# Refining a nanobody against a CBS domain protein

The target is a CBS domain-containing protein from Rhodospirillales, and the binder is a 112-residue nanobody. Every structure and outcome here is computed, with designs judged on their predicted interfaces and nothing measured.

Target sequence: MSIGEIIRTKGNEVLTSLPETSVVDIARMMTDRRVGLVVVVSQGGRILGVISERDIVRAVAINQDHIADLKVEDLYTRDVQTCLPTDDARDIMRVMHEGRFRHMPVVMHGNLKGLVSVGDILEYLKEQSELHSDSEVWEELNFL

Starting nanobody: EVQLVESGGGLVQAGGSLRLSCVASGITIEDDSLAWYRQPPGNERDWVATINGVVTIYADSVKGRFTVSRDNAKNTLYLQMNSLEPEDTATYYCWDEDNDIWGQGTLVTVSS

Predicted complex (target, then binder):
């Protein structure tokens, strides 16, 4: 069971931003699109990191009247774990659980392929289990 | 043997639309970072748009008017240009960043 199967099923649309985007504009984008995380990419479309609503809330608390002067590059998280489309979904869910993060960009050869969450994996596993039996669902849950 | 060939340029009136194509041969472009650039007469080559994986990015001057896309089955990159302005007049080039290969360019002229 691969991450690639999951992103094909849920869809691979990911909201992205350049580092030079203003913090005000990214906050507006998050509100308009109803998302809490945006992937930061280079002009060549390569992942640089992520920016979250929590990053923006923190920035407002620290910078107050100067928030309008900040850009994504001032705030985003650079050290983001990524996964491959061929990675096993259970392994990735374990990685996210142990690392206490809920989203992981899917990248292959520097190309962003999608974004997967713990919820996406759980939903996919439940749907696959419903095709087999309730007892199989309980077996899968205990393994995790 | 590896080449990118642009087509679809021409003369169009302001407010009109054009669709540019960039056909790759000798390489598969599906996993590459691909871009459109343009060179207005007498000026330097400017970045227009990038497509890489699920990412599409546009220069501010073309946002909302231009759309970059890719057809992997045809090994072809596209640029749909709507609401064209005289300032969009340029030679348009496609670029495969991963292989560092440019096309020969296709001229777009937007008359007022």
């Amino acid at each position: 069971m691969s991450i690639g199967e999951i992103i094909r099923t849920k869809g691979n649309e990911v909201l992205t931003s350049l580092p030079e985007t203003s913090v005000v504009d990214i906050a507006r984008m998050m509100t308009d699109r109803r998302v809490g995380l945006v992937v930061v990419v280079s002009q060549g479309g390569r992942i640089l990191g992520v920016i979250s609503e929590r990053d923006i809330v923190r920035a407002v608390a620290i910078n107050q009247d100067h928030i309008a002067d900040l850009k994504v590059e001032d705030l985003y998280t650079r050290d983001v774990q990524t996964c491959l489309p061929t990675d096993d979904a259970r392994d990735i869910m374990r990685v996210m659980h142990e690392g206490r993060f809920r989203h992981m960009p899917v990248v292959m050869h520097g190309n962003l392929k999608g974004l997967v969450s713990v919820g996406d994996i759980l939903e996919y596993l439940k749907e696959q289990s419903e095709l087999h039996s309730d007892s199989e669902v309980w077996e899968e849950l205990n393994f995790l | 043997e590896v080449q990118l060939v642009e087509s679809g340029g021409g003369l169009v009136q302001a407010g009109g639309s054009l669709r540019l194509s960039c056909v790759a041969s000798g390489i598969t472009i599906e996993d590459d970072s691909l871009a459109w650039y343009r060179q207005p007469p007498g000026n330097e080559r400017d970045w227009v748009a990038t497509i890489n994986g699920v990412v599409t990015i546009y220069a501010d001057s073309v946002k909302g008017r231009f759309t970059v896309s890719r057809d992997n089955a045809k090994n072809t990159l596209y640029l749909q240009m709507n609401s064209l302005e005289p300032e969009d007049t340029a030679t348009y080039y496609c670029w495969d960043e991963d292989n560092d290969i440019w096309g020969q360019g296709t001229l777009v002229t937007v008359s007022s």

Residues are numbered sequentially along each chain, not by an antibody scheme.

The nanobody starts out lying across the target's Q43–R46 loop and neighbouring strands. In CDR2, T50 and N52 hydrogen-bond to that loop's backbone, while V54, V55 and I57 cover a surface that includes target V14, L18, V41 and L112. CDR1 reaches target G44, N111 and K113, framework W47 rests on target Q43, and CDR3's E97 and D98 form salt bridges with target R46.

Each design is made from the baseline, the best design so far, and compared with it. Substitutions always refer to the binder.

## Around the target loop and the CDR2 turn

The first design carries S33L in CDR1, where serine hydrogen-bonds to the backbone of target G44. Predicted affinity falls sharply, and no reliable binding pose emerges. Leucine lacks the hydroxyl and is probably too bulky for so close an approach.

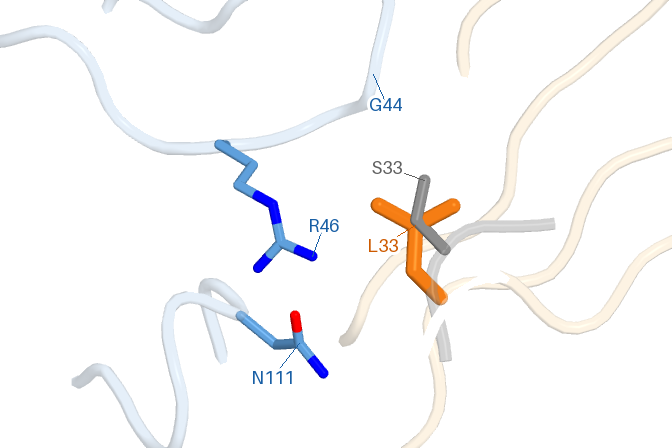
S33L beside target G44, R46 and N111, with the old side chain gray, the new one orange and target residues blue. In every panel, a dashed line is a polar contact in that particular model; the description keeps to bonds found in a majority of the models.

Next come V54G and E97Q. V54 nestles against target N12, V14, L112 and K113 and shares a backbone hydrogen bond with L112, while E97 pairs with target R46. This is a much poorer predicted binder, with no dependable placement. A packing side chain and a charge disappear together, so either could be responsible.

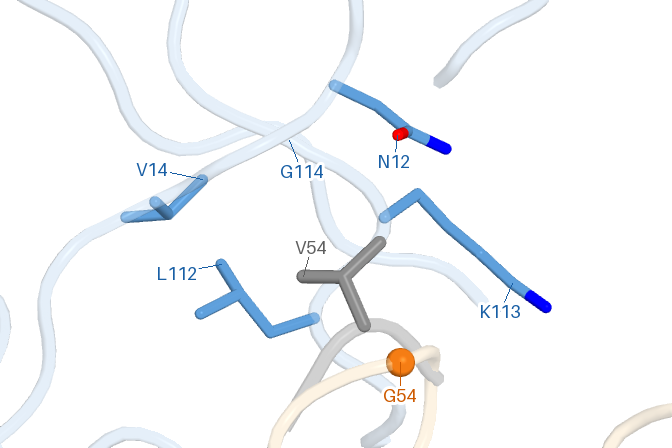
V54G near target N12, V14 and L112, overlaid on the earlier design's pose.

G53D adds an acid in CDR2, where glycine only grazes target N111 and L112. The design underperforms badly in silico and its position becomes uncertain. Such light contact does not explain the loss; the turn may need glycine's flexibility or small size.

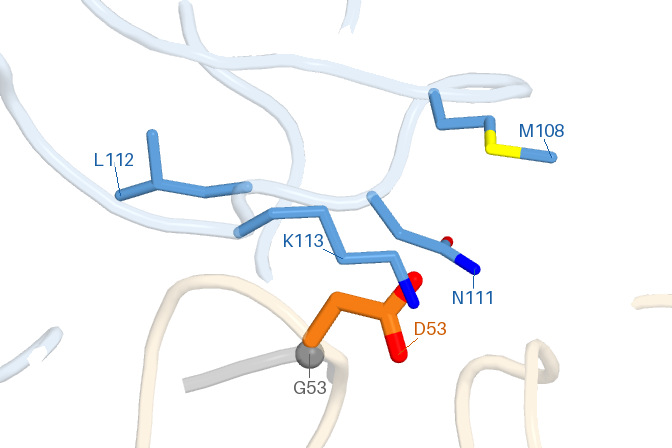
G53D near target N111 and L112, superimposed on the earlier design's pose.

G53R replaces the same glycine, alongside N52I, which removes an asparagine that lies against target G45 and hydrogen-bonds to the backbone of G44 and G45. Predicted affinity drops steeply, leaving no convincing pose. Lost hydrogen bonds, a disturbed turn or both could be the cause.

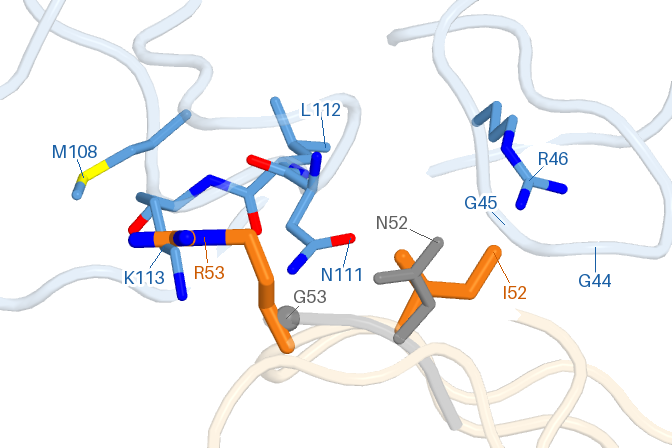
N52I and G53R near target G44, G45, N111 and L112, placed on the earlier design's pose.

S33T adds a methyl group to the serine bonded to target G44, and V54A trims the valine beside target V14 and L112. The result is a far poorer predicted binder that cannot be placed with confidence. Crowding at 33 and a gap at 54 are both plausible.

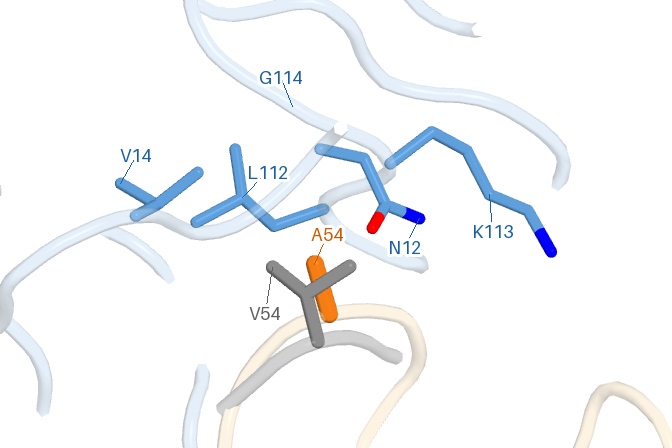
V54A with target N12, V14, L112 and K113.

## The surface from L112 to L18

V54Y puts an aromatic ring in place of the valine that meets target N12, V14, L112 and K113. It underperforms by a wide margin in silico, without a trustworthy pose. Tyrosine is probably too large to settle where valine sits.

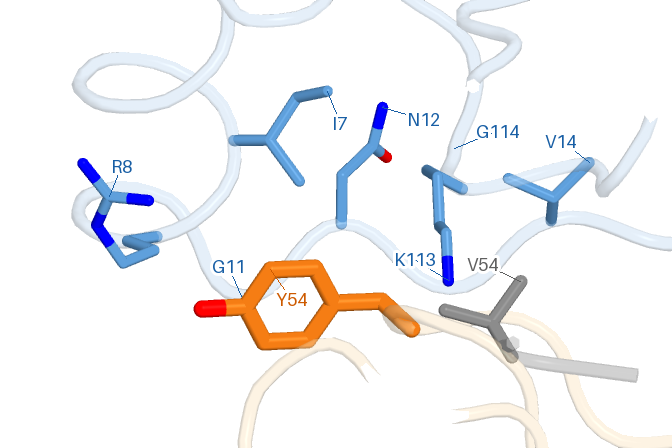
V54Y with target residues including N12, V14 and K113.

The following design combines D31T and I57M. In CDR1, D31 makes a backbone hydrogen bond to target N111 and a salt bridge with K113; I57 lies against target L18, V41 and Q43. Predicted affinity falls. T31 keeps the hydrogen bond but loses the salt bridge, and M57 no longer reaches Q43. Elsewhere, binder N52 gains a hydrogen bond to target N111, and binder V55 slips off target G45. The missing charge and reduced packing may both matter.

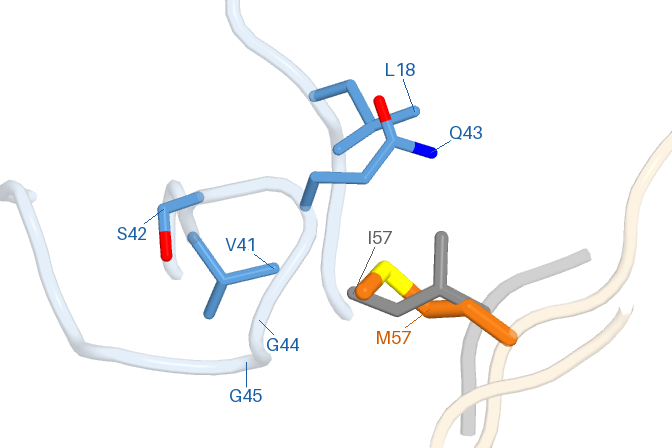
I57M with target L18, V41 and Q43.

V54I adds one carbon to the valine facing target N12, V14, L112 and K113. This design outperforms the baseline in silico and replaces it. Isoleucine keeps the same neighbours and the backbone bond to L112, so the contacts show no obvious cause. It likely fills the space more fully while retaining valine's branch next to the backbone.

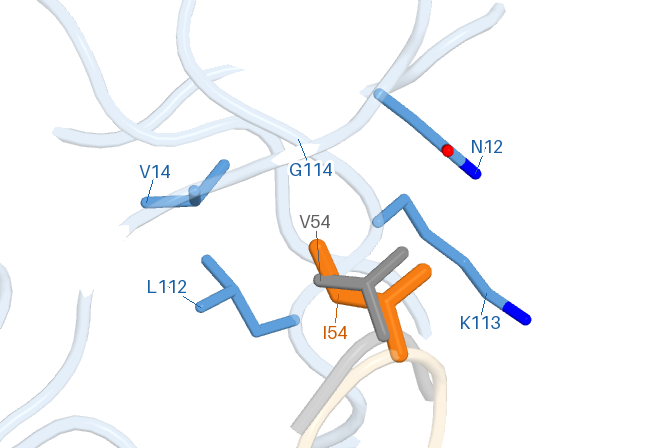
V54I with target N12, V14, L112 and K113.

## CDR1 and CDR2 across the site

With I54 in place, S33A removes the hydroxyl bonded to target G44, and G53R enlarges the glycine skimming target N111 and L112. Predicted affinity plunges, and no credible pose is found. Both positions have featured in earlier large losses, and this pair cannot separate their effects.

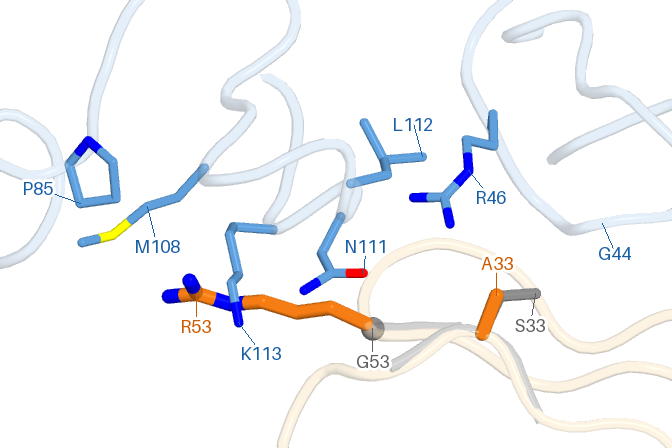
S33A and G53R near target G44, N111 and L112, overlaid on the earlier design's pose.

G53Y changes that glycine again, while I54V restores valine against target N12, V14, L112 and K113. The design is a much poorer predicted binder, with an unresolved position. It differs from the well-placed starting nanobody only by Y53, which points to tyrosine as the main problem, perhaps through crowding or a strained turn.

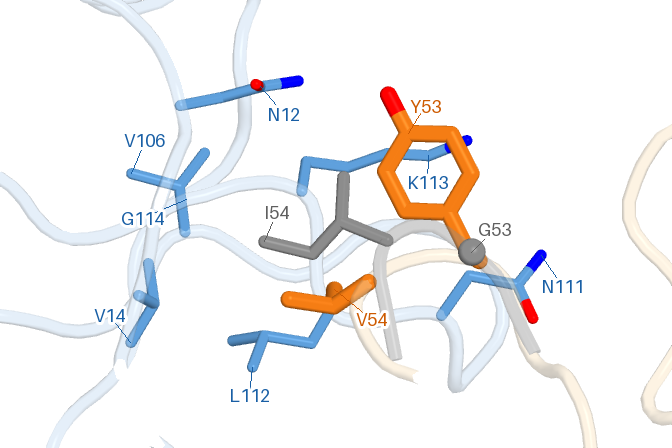
G53Y and I54V near target V14, N111 and L112, superimposed on the earlier design's pose.

T28D alters a CDR1 residue with no steady target contact, and I57L moves the branch of the side chain covering target L18, V41 and Q43. Predicted affinity rises, and both substitutions enter the baseline. L57 touches the same residues, and D28 still has no lasting partner. Leucine may fit more snugly, or the added charge may act at a distance, but the contacts do not settle it.

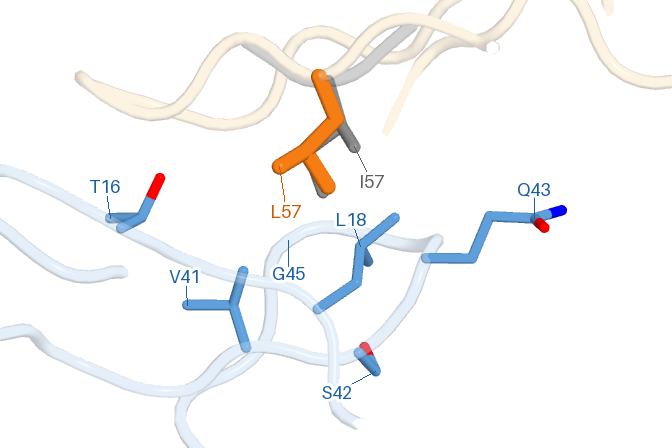
I57L with target L18, V41 and Q43.

N52S shortens the asparagine bonded to target G44 and G45, and I54L reshapes the side chain against target N12, V14, L112 and K113. This design underperforms in silico. S52 still touches G45 but trades its loop hydrogen bonds for one to target N111. L54 makes a backbone bond with L112 yet loses V14. A looser fit at either position could account for the decline.

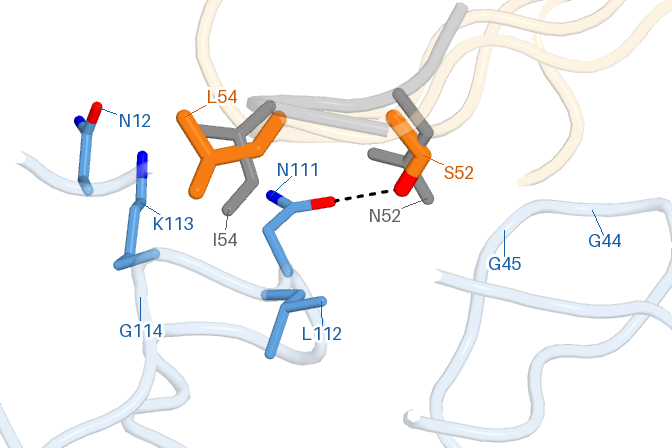
N52S and I54L with target G44, G45, N111 and L112.

D31T returns, now with V55Q. In this baseline D31 holds only its backbone bond to target N111, and V55 sits against target V41, G45 and L112. Predicted affinity falls a long way, with no reliable pose. An earlier design kept its pose with T31, so suspicion leans toward the polar glutamine on a greasy patch, though it is not tested alone.

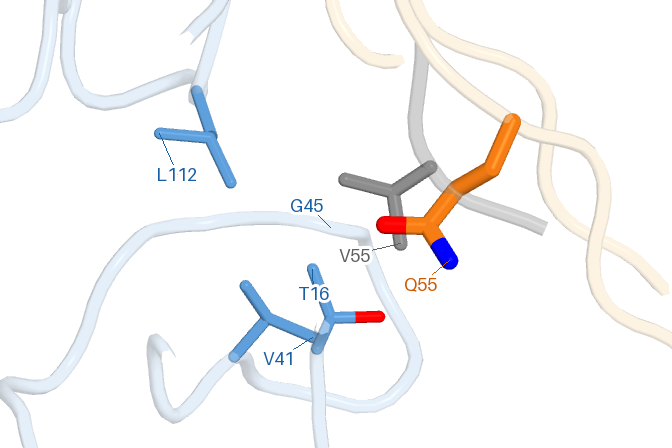
V55Q with target T16, V41, G45 and L112.

D31E lengthens the acid next to target N111, and N52L replaces the amide bonded to target G44 and G45 with a hydrophobic group. The pair gives a better predicted binder and becomes the baseline. E31 keeps the backbone bond, adds another hydrogen bond to N111 and forms a salt bridge with target K113. L52 gives up the loop hydrogen bonds and lies against target G45, R46 and N111, while binder V55 loses touch with target V41. Longer reach and broader packing plausibly outweigh those losses, but neither substitution can be credited alone.

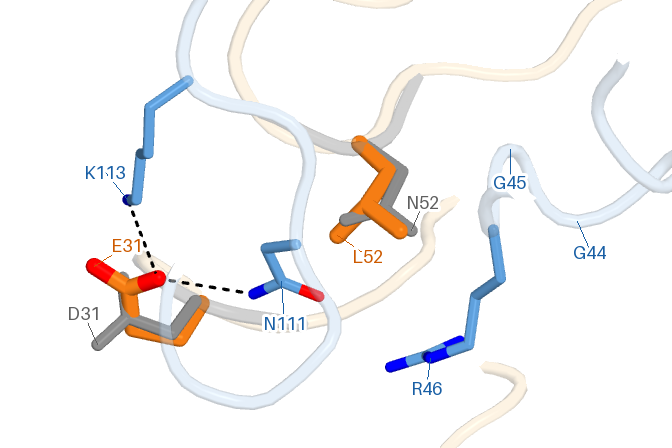
D31E and N52L with target G45, R46, N111 and K113.

## The Q43 and V14 sides

T50H replaces a threonine that hydrogen-bonds to the backbone of target Q43 and rests on Q43 and G44. It comes with E97S, at a glutamate that now only brushes target G44 and R46. The design underperforms heavily in silico and has no well-defined pose. Histidine may crowd the loop, although removing an acid near R46 could also contribute.

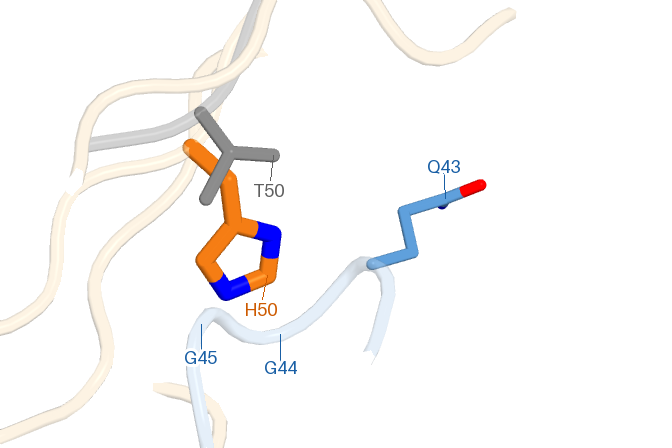
T50H with target Q43, G44 and G45.

I54Y brings a ring to the position packed against target N12, V14, L112 and K113. Predicted affinity falls. The complex holds together, but Y54 touches only N12, again suggesting that tyrosine does not fit this site.

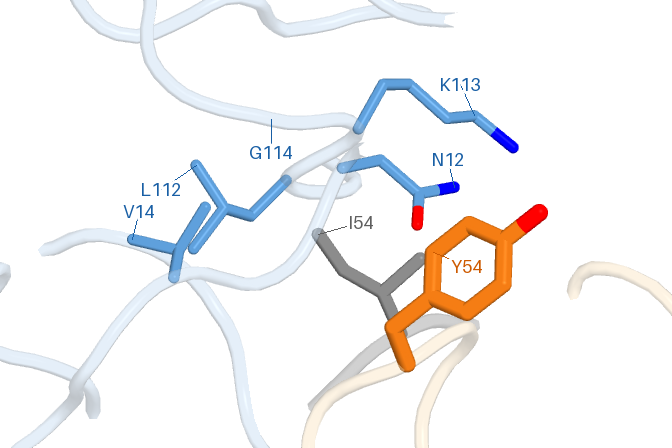
I54Y with target N12, V14, L112 and K113.

## What the target wants

The best design carries T28D, D31E, N52L, V54I and I57L. It is a far better predicted binder than the starting nanobody, with a confidently modelled interface.

Final nanobody: EVQLVESGGGLVQAGGSLRLSCVASGIDIEEDSLAWYRQPPGNERDWVATILGIVTLYADSVKGRFTVSRDNAKNTLYLQMNSLEPEDTATYYCWDEDNDIWGQGTLVTVSS

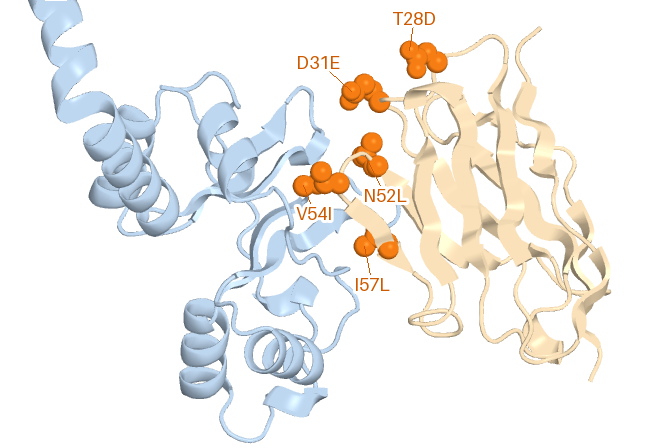
The final complex, with the target pale blue, the binder pale orange and side chains that differ from the start as orange spheres.

The predictions favor medium-sized, branched hydrophobic side chains along CDR2. The clearest case is isoleucine at 54, against target N12, V14, L112 and K113. Around it, L52 covers target G45, R46 and N111, V55 meets T16, G45 and L112, and L57 covers L18, V41 and Q43. Both leucines arrived with other substitutions, so their individual value is less certain.

Polar groups complete the modelled interface. The small hydroxyl residues S33 and T50 bond to the backbone of target G44 and Q43, and framework Y37 and W47 also engage Q43. Acids answer the target's positive charges, with E31 at K113 and D98 at R46.

The predictions also favor keeping glycine at 53 and avoiding tyrosine at 54 or leucine at 33. With less certainty, since these were tried only in pairs, they argue against other replacements of S33, a tiny residue at 54, glutamine at 55, histidine at 50 and removing the acid at 31.